The starting design was a helical minibinder of 74 residues, modelled against the strands and adjoining loops of single-stranded DNA-binding protein.

Target sequence: MNSVQLMGNLARDPEIRFTKTGKAVARFTVACTRTYVPAGSQEQRELTDFIPCVAWGNLAESCGNNLAKGSRVFVEGRISVRSYETAEGQKRYVTEVVADFVGQTLGSDSRQFSAQPASPQQGPASSGSGFDGLGSDSDEEIPF

Starting design: SRILRIRRFFEELLRTGRILDAFFELIDFMEEQGMDKEADKFFDEFSRARNYKEEVRIFYKYMRRFIRRLAERQ

Predicted structure:
């Protein structure tokens, strides 16, 4: 079984592209934040995972039409793992969720683009280069 | 030649892990050559691929069809 469920906020507006015949693909990143209290501490800390997602067809079009940076969403889909080789000969892996379902929470208004999650705006990556799925900033290069 | 430059363009995208970018660019190139029906098939097959190995196989299947069409028009 290859099934995943995510809930979080979009880190940026979805990137959507269309063919001439109107078929669509959308790419977006879901910021999934949880809180915890580290051992020996009374301070609450946050952990945010930036999960790249892809949607196809009518779902992609719906994502492009209805979602924006900060939109709170539920995503159900499957894990897709891609590999490539760097110029130095090192194998790298890119992991994405292929979405089968995307829903917005009740009371969420996609036209309110000023709504932002607390954690991703404070992150160092604000451009698409930091979220290309190459894993360059936070991943120690771990050879396999 | 033009065919060699196009092959290198796509191979660079794949080499740097950008297969979704390569997919969409090949769709655009195919549509520019009037291969709209084949581009639709490519889209449908690629979107249903279950893993990266299938994505790459499907990409090269349609890349070869595109290259053949381009060579026939020269």
């Amino acid at each position: 079984m290859n099934s995943v469920q995510l809930m979080g906020n979009l880190a940026r507006d979805p990137e959507i592209r269309f063919t001439k015949t109107g078929k669509a693909v959308a790419r977006f990143t879901v910021a999934c934040t949880r809180t915890y209290v580290p051992a020996g501490s009374q301070e609450q800390r946050e952990l945010t995972d930036f999960i790249p997602c892809v949607a196809w067809g009518n779902l992609a079009e719906s994502c492009g039409n209805n979602l924006a940076k900060g939109s709170r969403v539920f995503v159900e889909g499957r894990i897709s793992v891609r590999s490539y080789e760097t110029a130095e000969g090192q194998k790298r892996y890119v992991t994405e969720v292929v979405a089968d379902f995307v829903g917005q929470t009740l009371g969420s208004d996609s036209r309110q683009f000023s709504a932002q999650p607390a954690s991703p705006q404070q992150g160092p990556a604000s451009s698409g280069s930091g979220f290309d799925g190459l894993g360059s900033d936070s991943d120690e290069e771990i050879p396999f | 030649s033009r065919i060699l430059r196009i092959r290198r363009f796509f191979e660079e995208l794949l080499r740097t892990g950008r297969i979704l970018d390569a997919f969409f660019e090949l769709i655009d190139f195919m549509e520019e050559q009037g291969m709209d029906k084949e581009a639709d098939k490519f889209f449908d097959e690629f979107s249903r691929a279950r893993n990266y190995k299938e994505e790459v196989r499907i990409f090269y299947k349609y890349m070869r069809r595109f290259i053949r069409r381009l060579a026939e028009r020269q």

The binder's second and third helices made most of the contact. Its Leu20, Phe23, Phe43, Phe46 and Ser47 gathered around target Trp56, while its Asp21, Asp44 and Glu55 formed salt bridges with target Arg27, Lys23 and Arg82, respectively. All structures and binding effects described here were computed and would need testing by experiment. Each round applied its edits to the best design so far, called the template.

The first round's edit, Asp36Leu in helix 3, was predicted to be advantageous. Both side chains only grazed target Lys20, and the backbone of binder Glu31 lost a hydrogen bond to that lysine, so the contacts did not explain the gain. Leu36 entered the template.

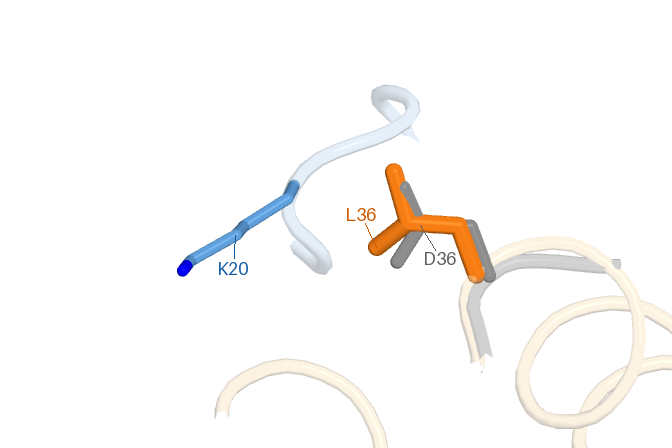
Asp36Leu beside target Lys20, with the old side chain in gray, the new one in orange and the target residue in blue. The close-ups each come from a single predicted structure, whose polar contacts are dashed; the text goes by what most predictions agree on, which may be fewer bonds.

Round two tried Ala49Gly, in the loop after helix 3, and the modelled interface deteriorated sharply. The alanine's backbone had hydrogen-bonded to target Arg78, whereas the variant could not be placed reliably. Glycine retains those backbone atoms, so its greater flexibility may have been the difficulty. Ala49 stayed.

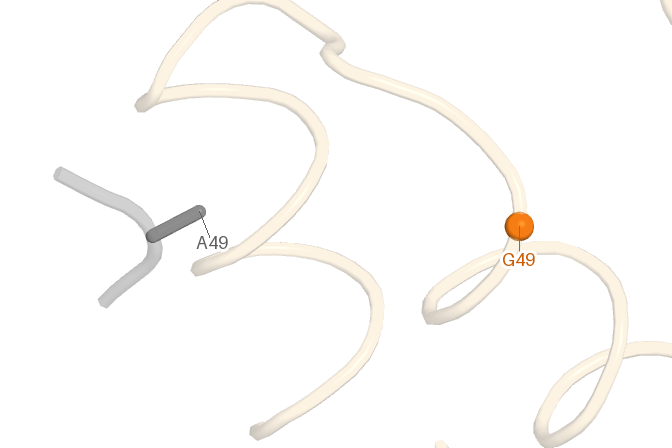
Ala49Gly overlaid on the template's pose, with no target residue near enough to draw.

In round three, Asp40Tyr, Asp44Gln and Tyr52Gln together were computed to be highly unfavorable. Tyr40 still lay against target Lys23 but lacked the aspartate's hydrogen bond to target Thr21, and neutral Gln44 gave up the salt bridge to Lys23. Gln52 kept contact with target Arg82 and bonded to the neighboring Ser83 backbone. The losses along helix 3 plausibly outweighed that gain, though no edit could be blamed individually, and none was kept.

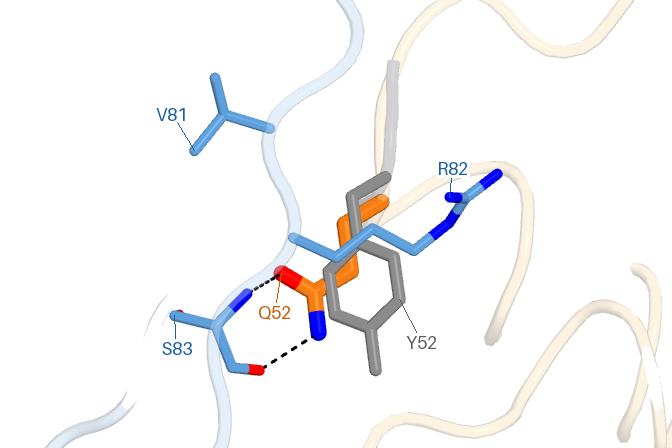
Tyr52Gln with target Val81, Arg82 and Ser83.

Glu31Leu, in round four, was expected to hurt badly. From helix 2, the glutamate had rested against target Lys20 and hydrogen-bonded to its backbone. A leucine side chain cannot make that bond, which may be why no dependable binding position emerged. The template was unchanged.

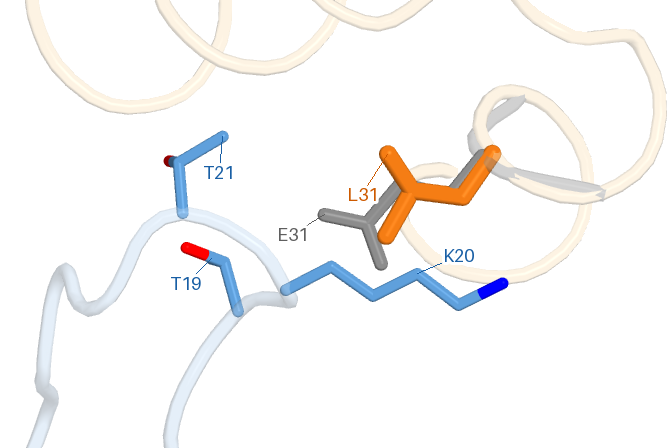
Glu31Leu overlaid on the template's pose, near target Thr19, Lys20 and Thr21.

Round five paired Arg15Leu with Arg18Tyr and was predicted to be tolerated, with no clear change. Arg15, in helix 1, had skimmed the target from Tyr84 to Ala87, and Leu15 made a backbone-to-backbone hydrogen bond with Glu85 in that stretch. The previously unengaged loop position, now Tyr18, reached target Arg27, Val94 and Glu96, hydrogen-bonding to the last. The added contacts brought no evident benefit, and neither edit was adopted.

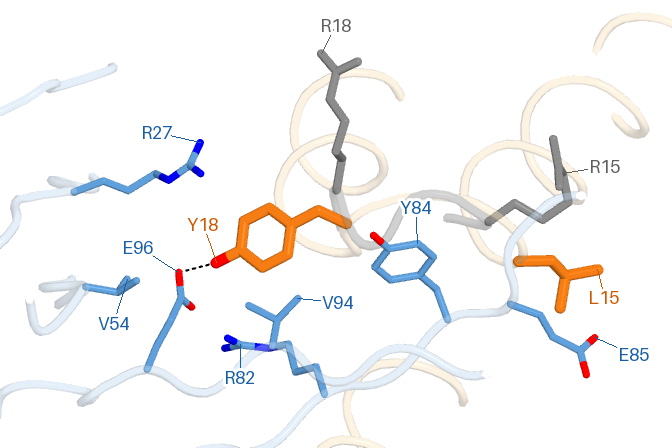
Arg18Tyr and Arg15Leu with target Arg27, Glu85, Val94 and Glu96.

With Leu20Ile and Phe24Leu in round six, the modelled interface improved. Ile20 kept contact with target Arg27 and exchanged target Trp56 for Val54 and Arg82. The smaller Leu24 still met target Arg17 and Val25 but no longer reached Phe18 or Thr19. These aliphatic shapes may have fitted helix 2 better to the valines and the nonpolar stems of the arginines. Their contributions could not be separated, and both joined the template.

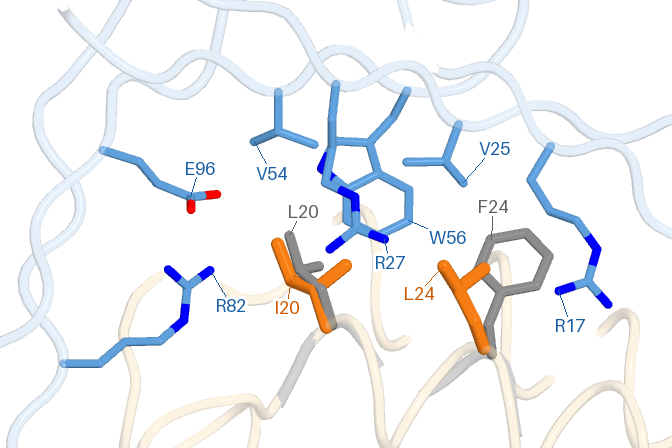
Leu20Ile and Phe24Leu among target Arg17, Val25, Arg27, Val54, Trp56 and Arg82.

Round seven's Ser47Val was computed to be unfavorable and was discarded. Serine and valine both lay against target Trp56, so the contacts offered no explanation. A branched side chain may have sat awkwardly in helix 3 or crowded the indole ring.

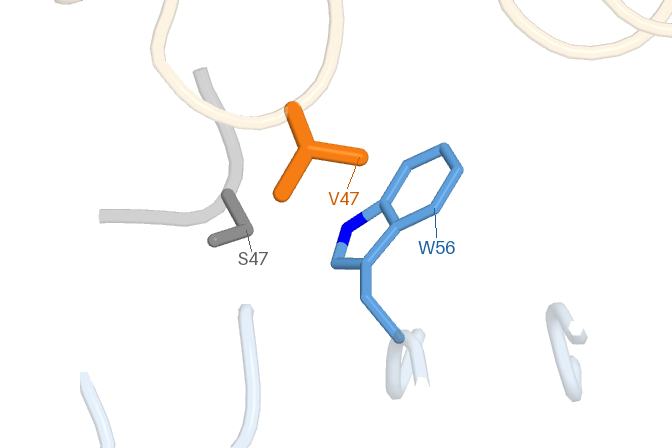
Ser47Val next to target Trp56.

Glu31Thr and Asp44Gln, combined in round eight, were predicted to be severely damaging. Thr31 still touched target Lys20 but did not bond to its backbone, probably for lack of reach, and Gln44 again forfeited the salt bridge to target Lys23. Either loss could have mattered, and both acids stayed in the template.

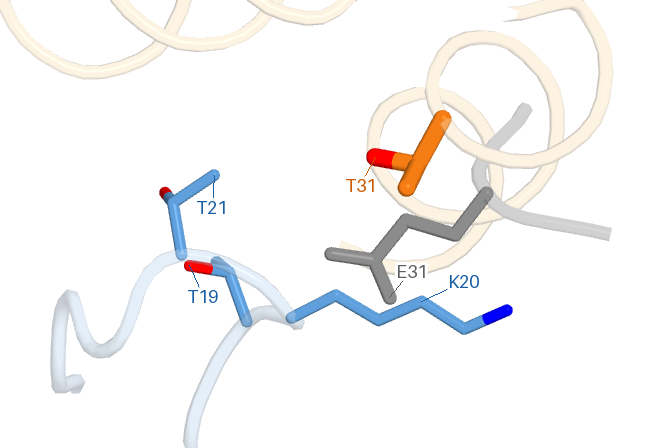
Glu31Thr with target Thr19, Lys20 and Thr21.

Round nine introduced Leu24Asp and Tyr52Leu, and the modelled interface deteriorated greatly. Asp24 traded packing against target Arg17 and Val25 for a salt bridge with target Arg27, while Leu52 extended its position's contact from target Arg82 to Ser83 and Tyr84. Binder Ile27 and Glu31 picked up target Arg17, but binder Ile20 and Ala49 lost target Arg82 and Arg78, respectively. New charge pairs apparently could not compensate for the altered packing, and the edits were dropped.

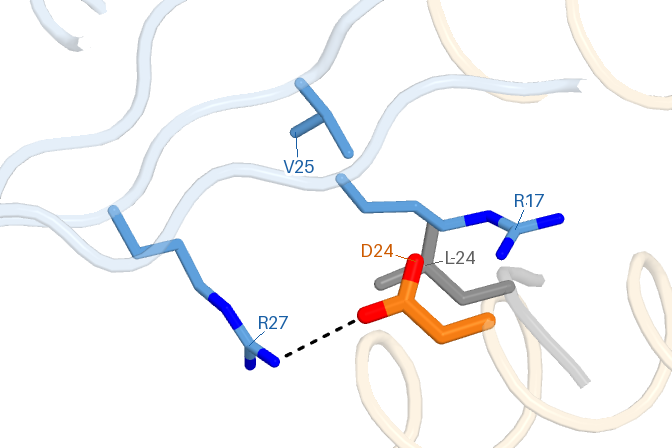
Leu24Asp with target Arg17, Val25 and Arg27.

In round ten, Glu31Arg was computed to be strongly unfavorable and was set aside. The variant had no trustworthy pose to inspect. Arginine would replace the acceptor that had bonded to the backbone of target Lys20 with a donor, and bring positive charge near that lysine, both plausible liabilities.

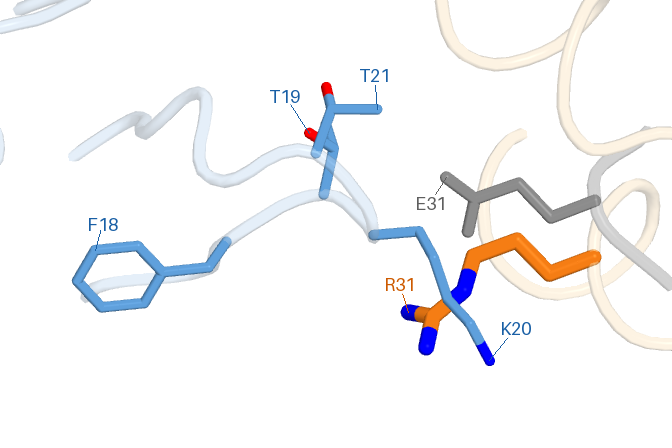
Glu31Arg near target Phe18, Thr19, Lys20 and Thr21.

Phe43Glu, the edit of round eleven, was expected to hurt greatly. The ring had spanned target Thr19, Lys23, Ala24 and Trp56, whereas glutamate engaged only Lys23. Its new salt bridge there seemed a poor substitute for broad nonpolar contact, and the template kept phenylalanine.

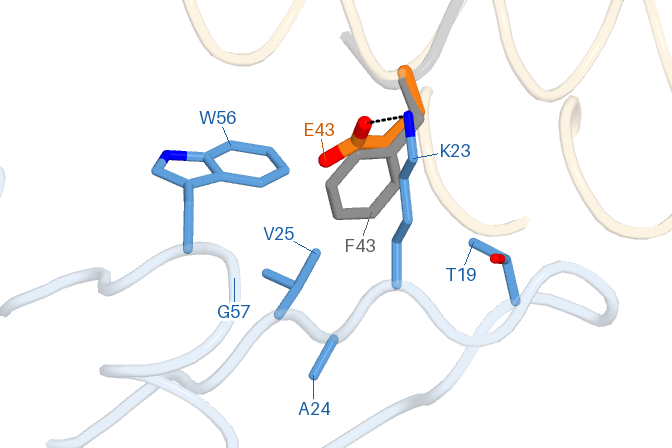
Phe43Glu among target Thr19, Lys23, Ala24 and Trp56.

Round twelve's Phe23Leu was predicted to be tolerated, leaving the design about level. Leucine preserved the contact with target Trp56, suggesting that this site needed hydrophobic bulk more than an aromatic ring. Binder Ile20 also reached that tryptophan, and binder Arg15 settled against target Thr86 and Ala87, but the edit was not carried forward.

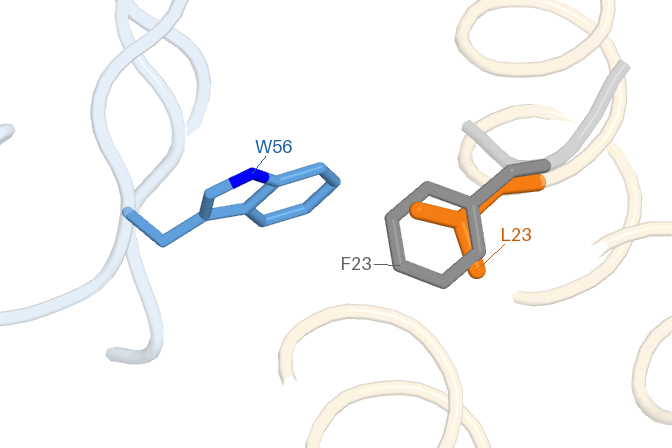
Phe23Leu beside target Trp56.

Glu55Lys, in helix 4, was predicted to be damaging in round thirteen. It removed the salt bridge with target Arg82 and put a positive charge near target Arg78, probably replacing attraction with repulsion. Target Arg82 gained a hydrogen bond to the backbone of binder Gly17 but lost contact with binder Ile20. Glu55 was retained.

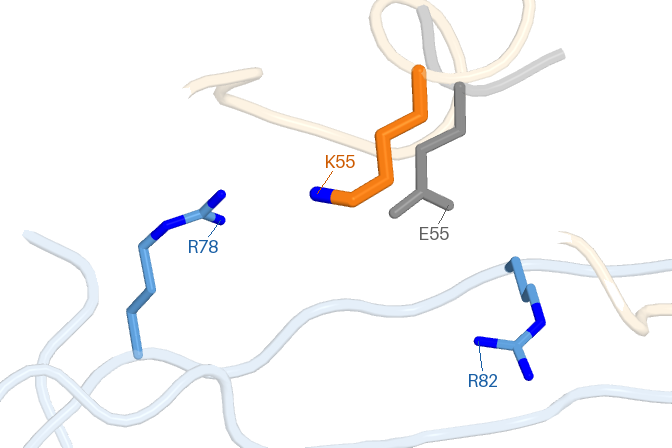
Glu55Lys with target Arg78 and Arg82.

Round fourteen tested Leu14Met, which was computed to be neutral. Leucine had only brushed target Tyr84 and methionine found no lasting partner, consistent with a peripheral role for this helix 1 position. The template stood.

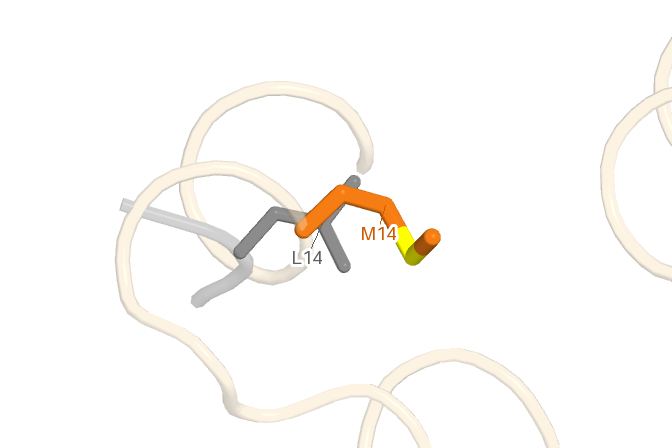
Leu14Met, with no target residue within drawing range.

Phe43Tyr, Tyr52Phe and Val56Leu came together in round fifteen and were expected to help. Tyr43 lost contact with target Thr19 but kept its ring against target Lys23, Ala24 and Trp56, adding hydrogen bonds to the backbone of Ala24 and Gly57. Phe52 touched target Ser83 as well as Arg82, while binder position 56 had no persistent target contact before or after. Binder Ile20 moved from target Val54 to Trp56. The new hydroxyl at position 43 offered an attractive explanation, although it was not tested alone. All three edits entered the template.

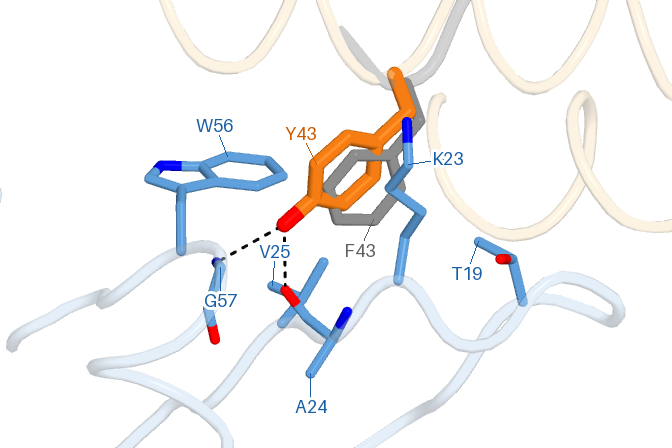
Phe43Tyr among target Lys23, Ala24, Trp56 and Gly57.

After Asp40Leu and Phe52Leu in round sixteen, the modelled interface deteriorated markedly. Neither leucine held on to the target, so the hydrogen bond to its Thr21 and the ring's packing against its Arg82 and Ser83 disappeared. The binder shifted, separating its Ile20 from target Trp56 and Arg82 and its Asp44 from target Lys23. Local losses seemed to have spread across the interface, and the pair was rejected.

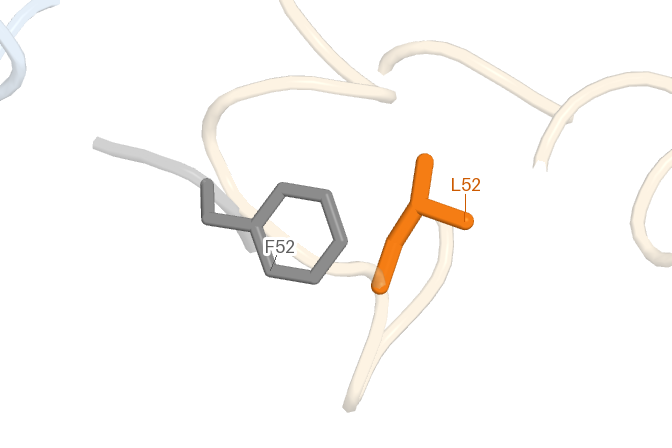
Phe52Leu with the earlier binder overlaid on the new pose and no target residue near enough to draw.

Round seventeen combined Phe9Ser, Arg18Trp and Ile19Tyr, a set computed to be unfavorable. Binder positions 9 and 18 lacked stable target contacts in either form. Tyr19 stayed against target Arg82 and bonded to the adjacent Ser83 backbone, but binder Ile20 lost that arginine. This loss, or a fold weakened by removing Phe9, might have been responsible. None of the edits was kept.

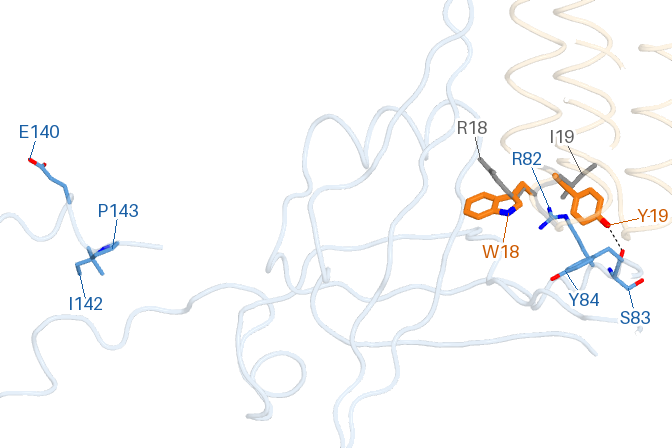
Ile19Tyr and Arg18Trp with target residues including Arg82, Ser83 and Tyr84.

In round eighteen, Leu14Lys, Phe23Met and Tyr43Leu were predicted to be very damaging. Lys14 remained at the fringe of target Tyr84, and Met23 still met target Trp56. Leu43, however, kept only target Lys23, losing the tyrosine's other packing and its bonds to the target backbone. The pose moved, bringing binder Asp40 against Lys23 and taking binder Ile20 off Trp56. The missing tyrosine was the likeliest cause, though not an isolated one, and the template was left as it was.

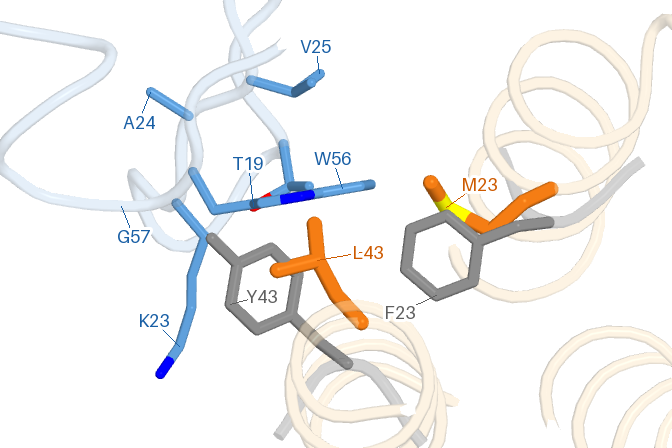
Tyr43Leu and Phe23Met with target Lys23, Ala24, Trp56 and Gly57.

The best design overall was the template from round fifteen, carrying Leu20Ile, Phe24Leu, Asp36Leu, Phe43Tyr, Tyr52Phe and Val56Leu. Its interface was modelled with confidence and computed to be far more favorable than that of the start.

Final design: SRILRIRRFFEELLRTGRIIDAFLELIDFMEEQGMLKEADKFYDEFSRARNFKEELRIFYKYMRRFIRRLAERQ

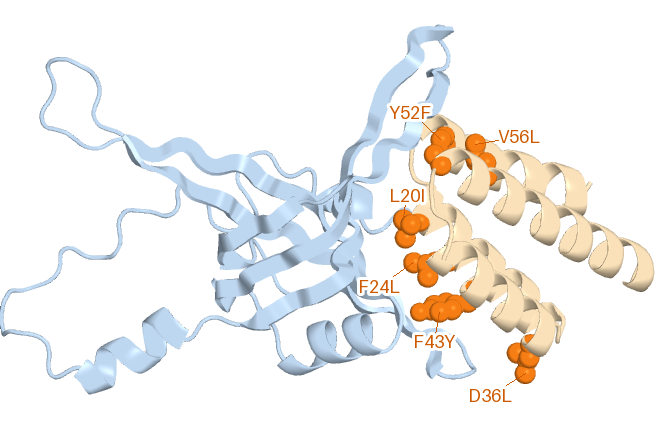
The final complex, with the target in pale blue, the binder in pale orange and side chains that differ from the start as orange spheres.

Against this target, the predictions favored a largely hydrophobic cluster around its Trp56, built from binder Ile20, Phe23, Tyr43 and Phe46. Position 43 did best with an aromatic ring, a tyrosine reaching the target backbone in the best design, whereas position 23 accepted leucine and position 47 preferred serine to valine. The favored combination also placed binder Leu24 against target Arg17 and Val25, Leu36 against target Lys20, and Phe52 against target Arg82 and Ser83.

Around this packing, the predictions favored acidic binder residues: Glu31 and Asp40 hydrogen-bonding to the target loop at Lys20 and Thr21, and Asp21, Asp28, Asp44 and Glu55 pairing with target Arg27, Arg17, Lys23 and Arg82, respectively. Single edits argued against replacing Glu31, reversing the charge at position 55, or putting glutamate at 43 or glycine at 49. Combined edits warned, less directly, against neutralizing Asp40 or Asp44, charging position 24, or removing the ring at 52.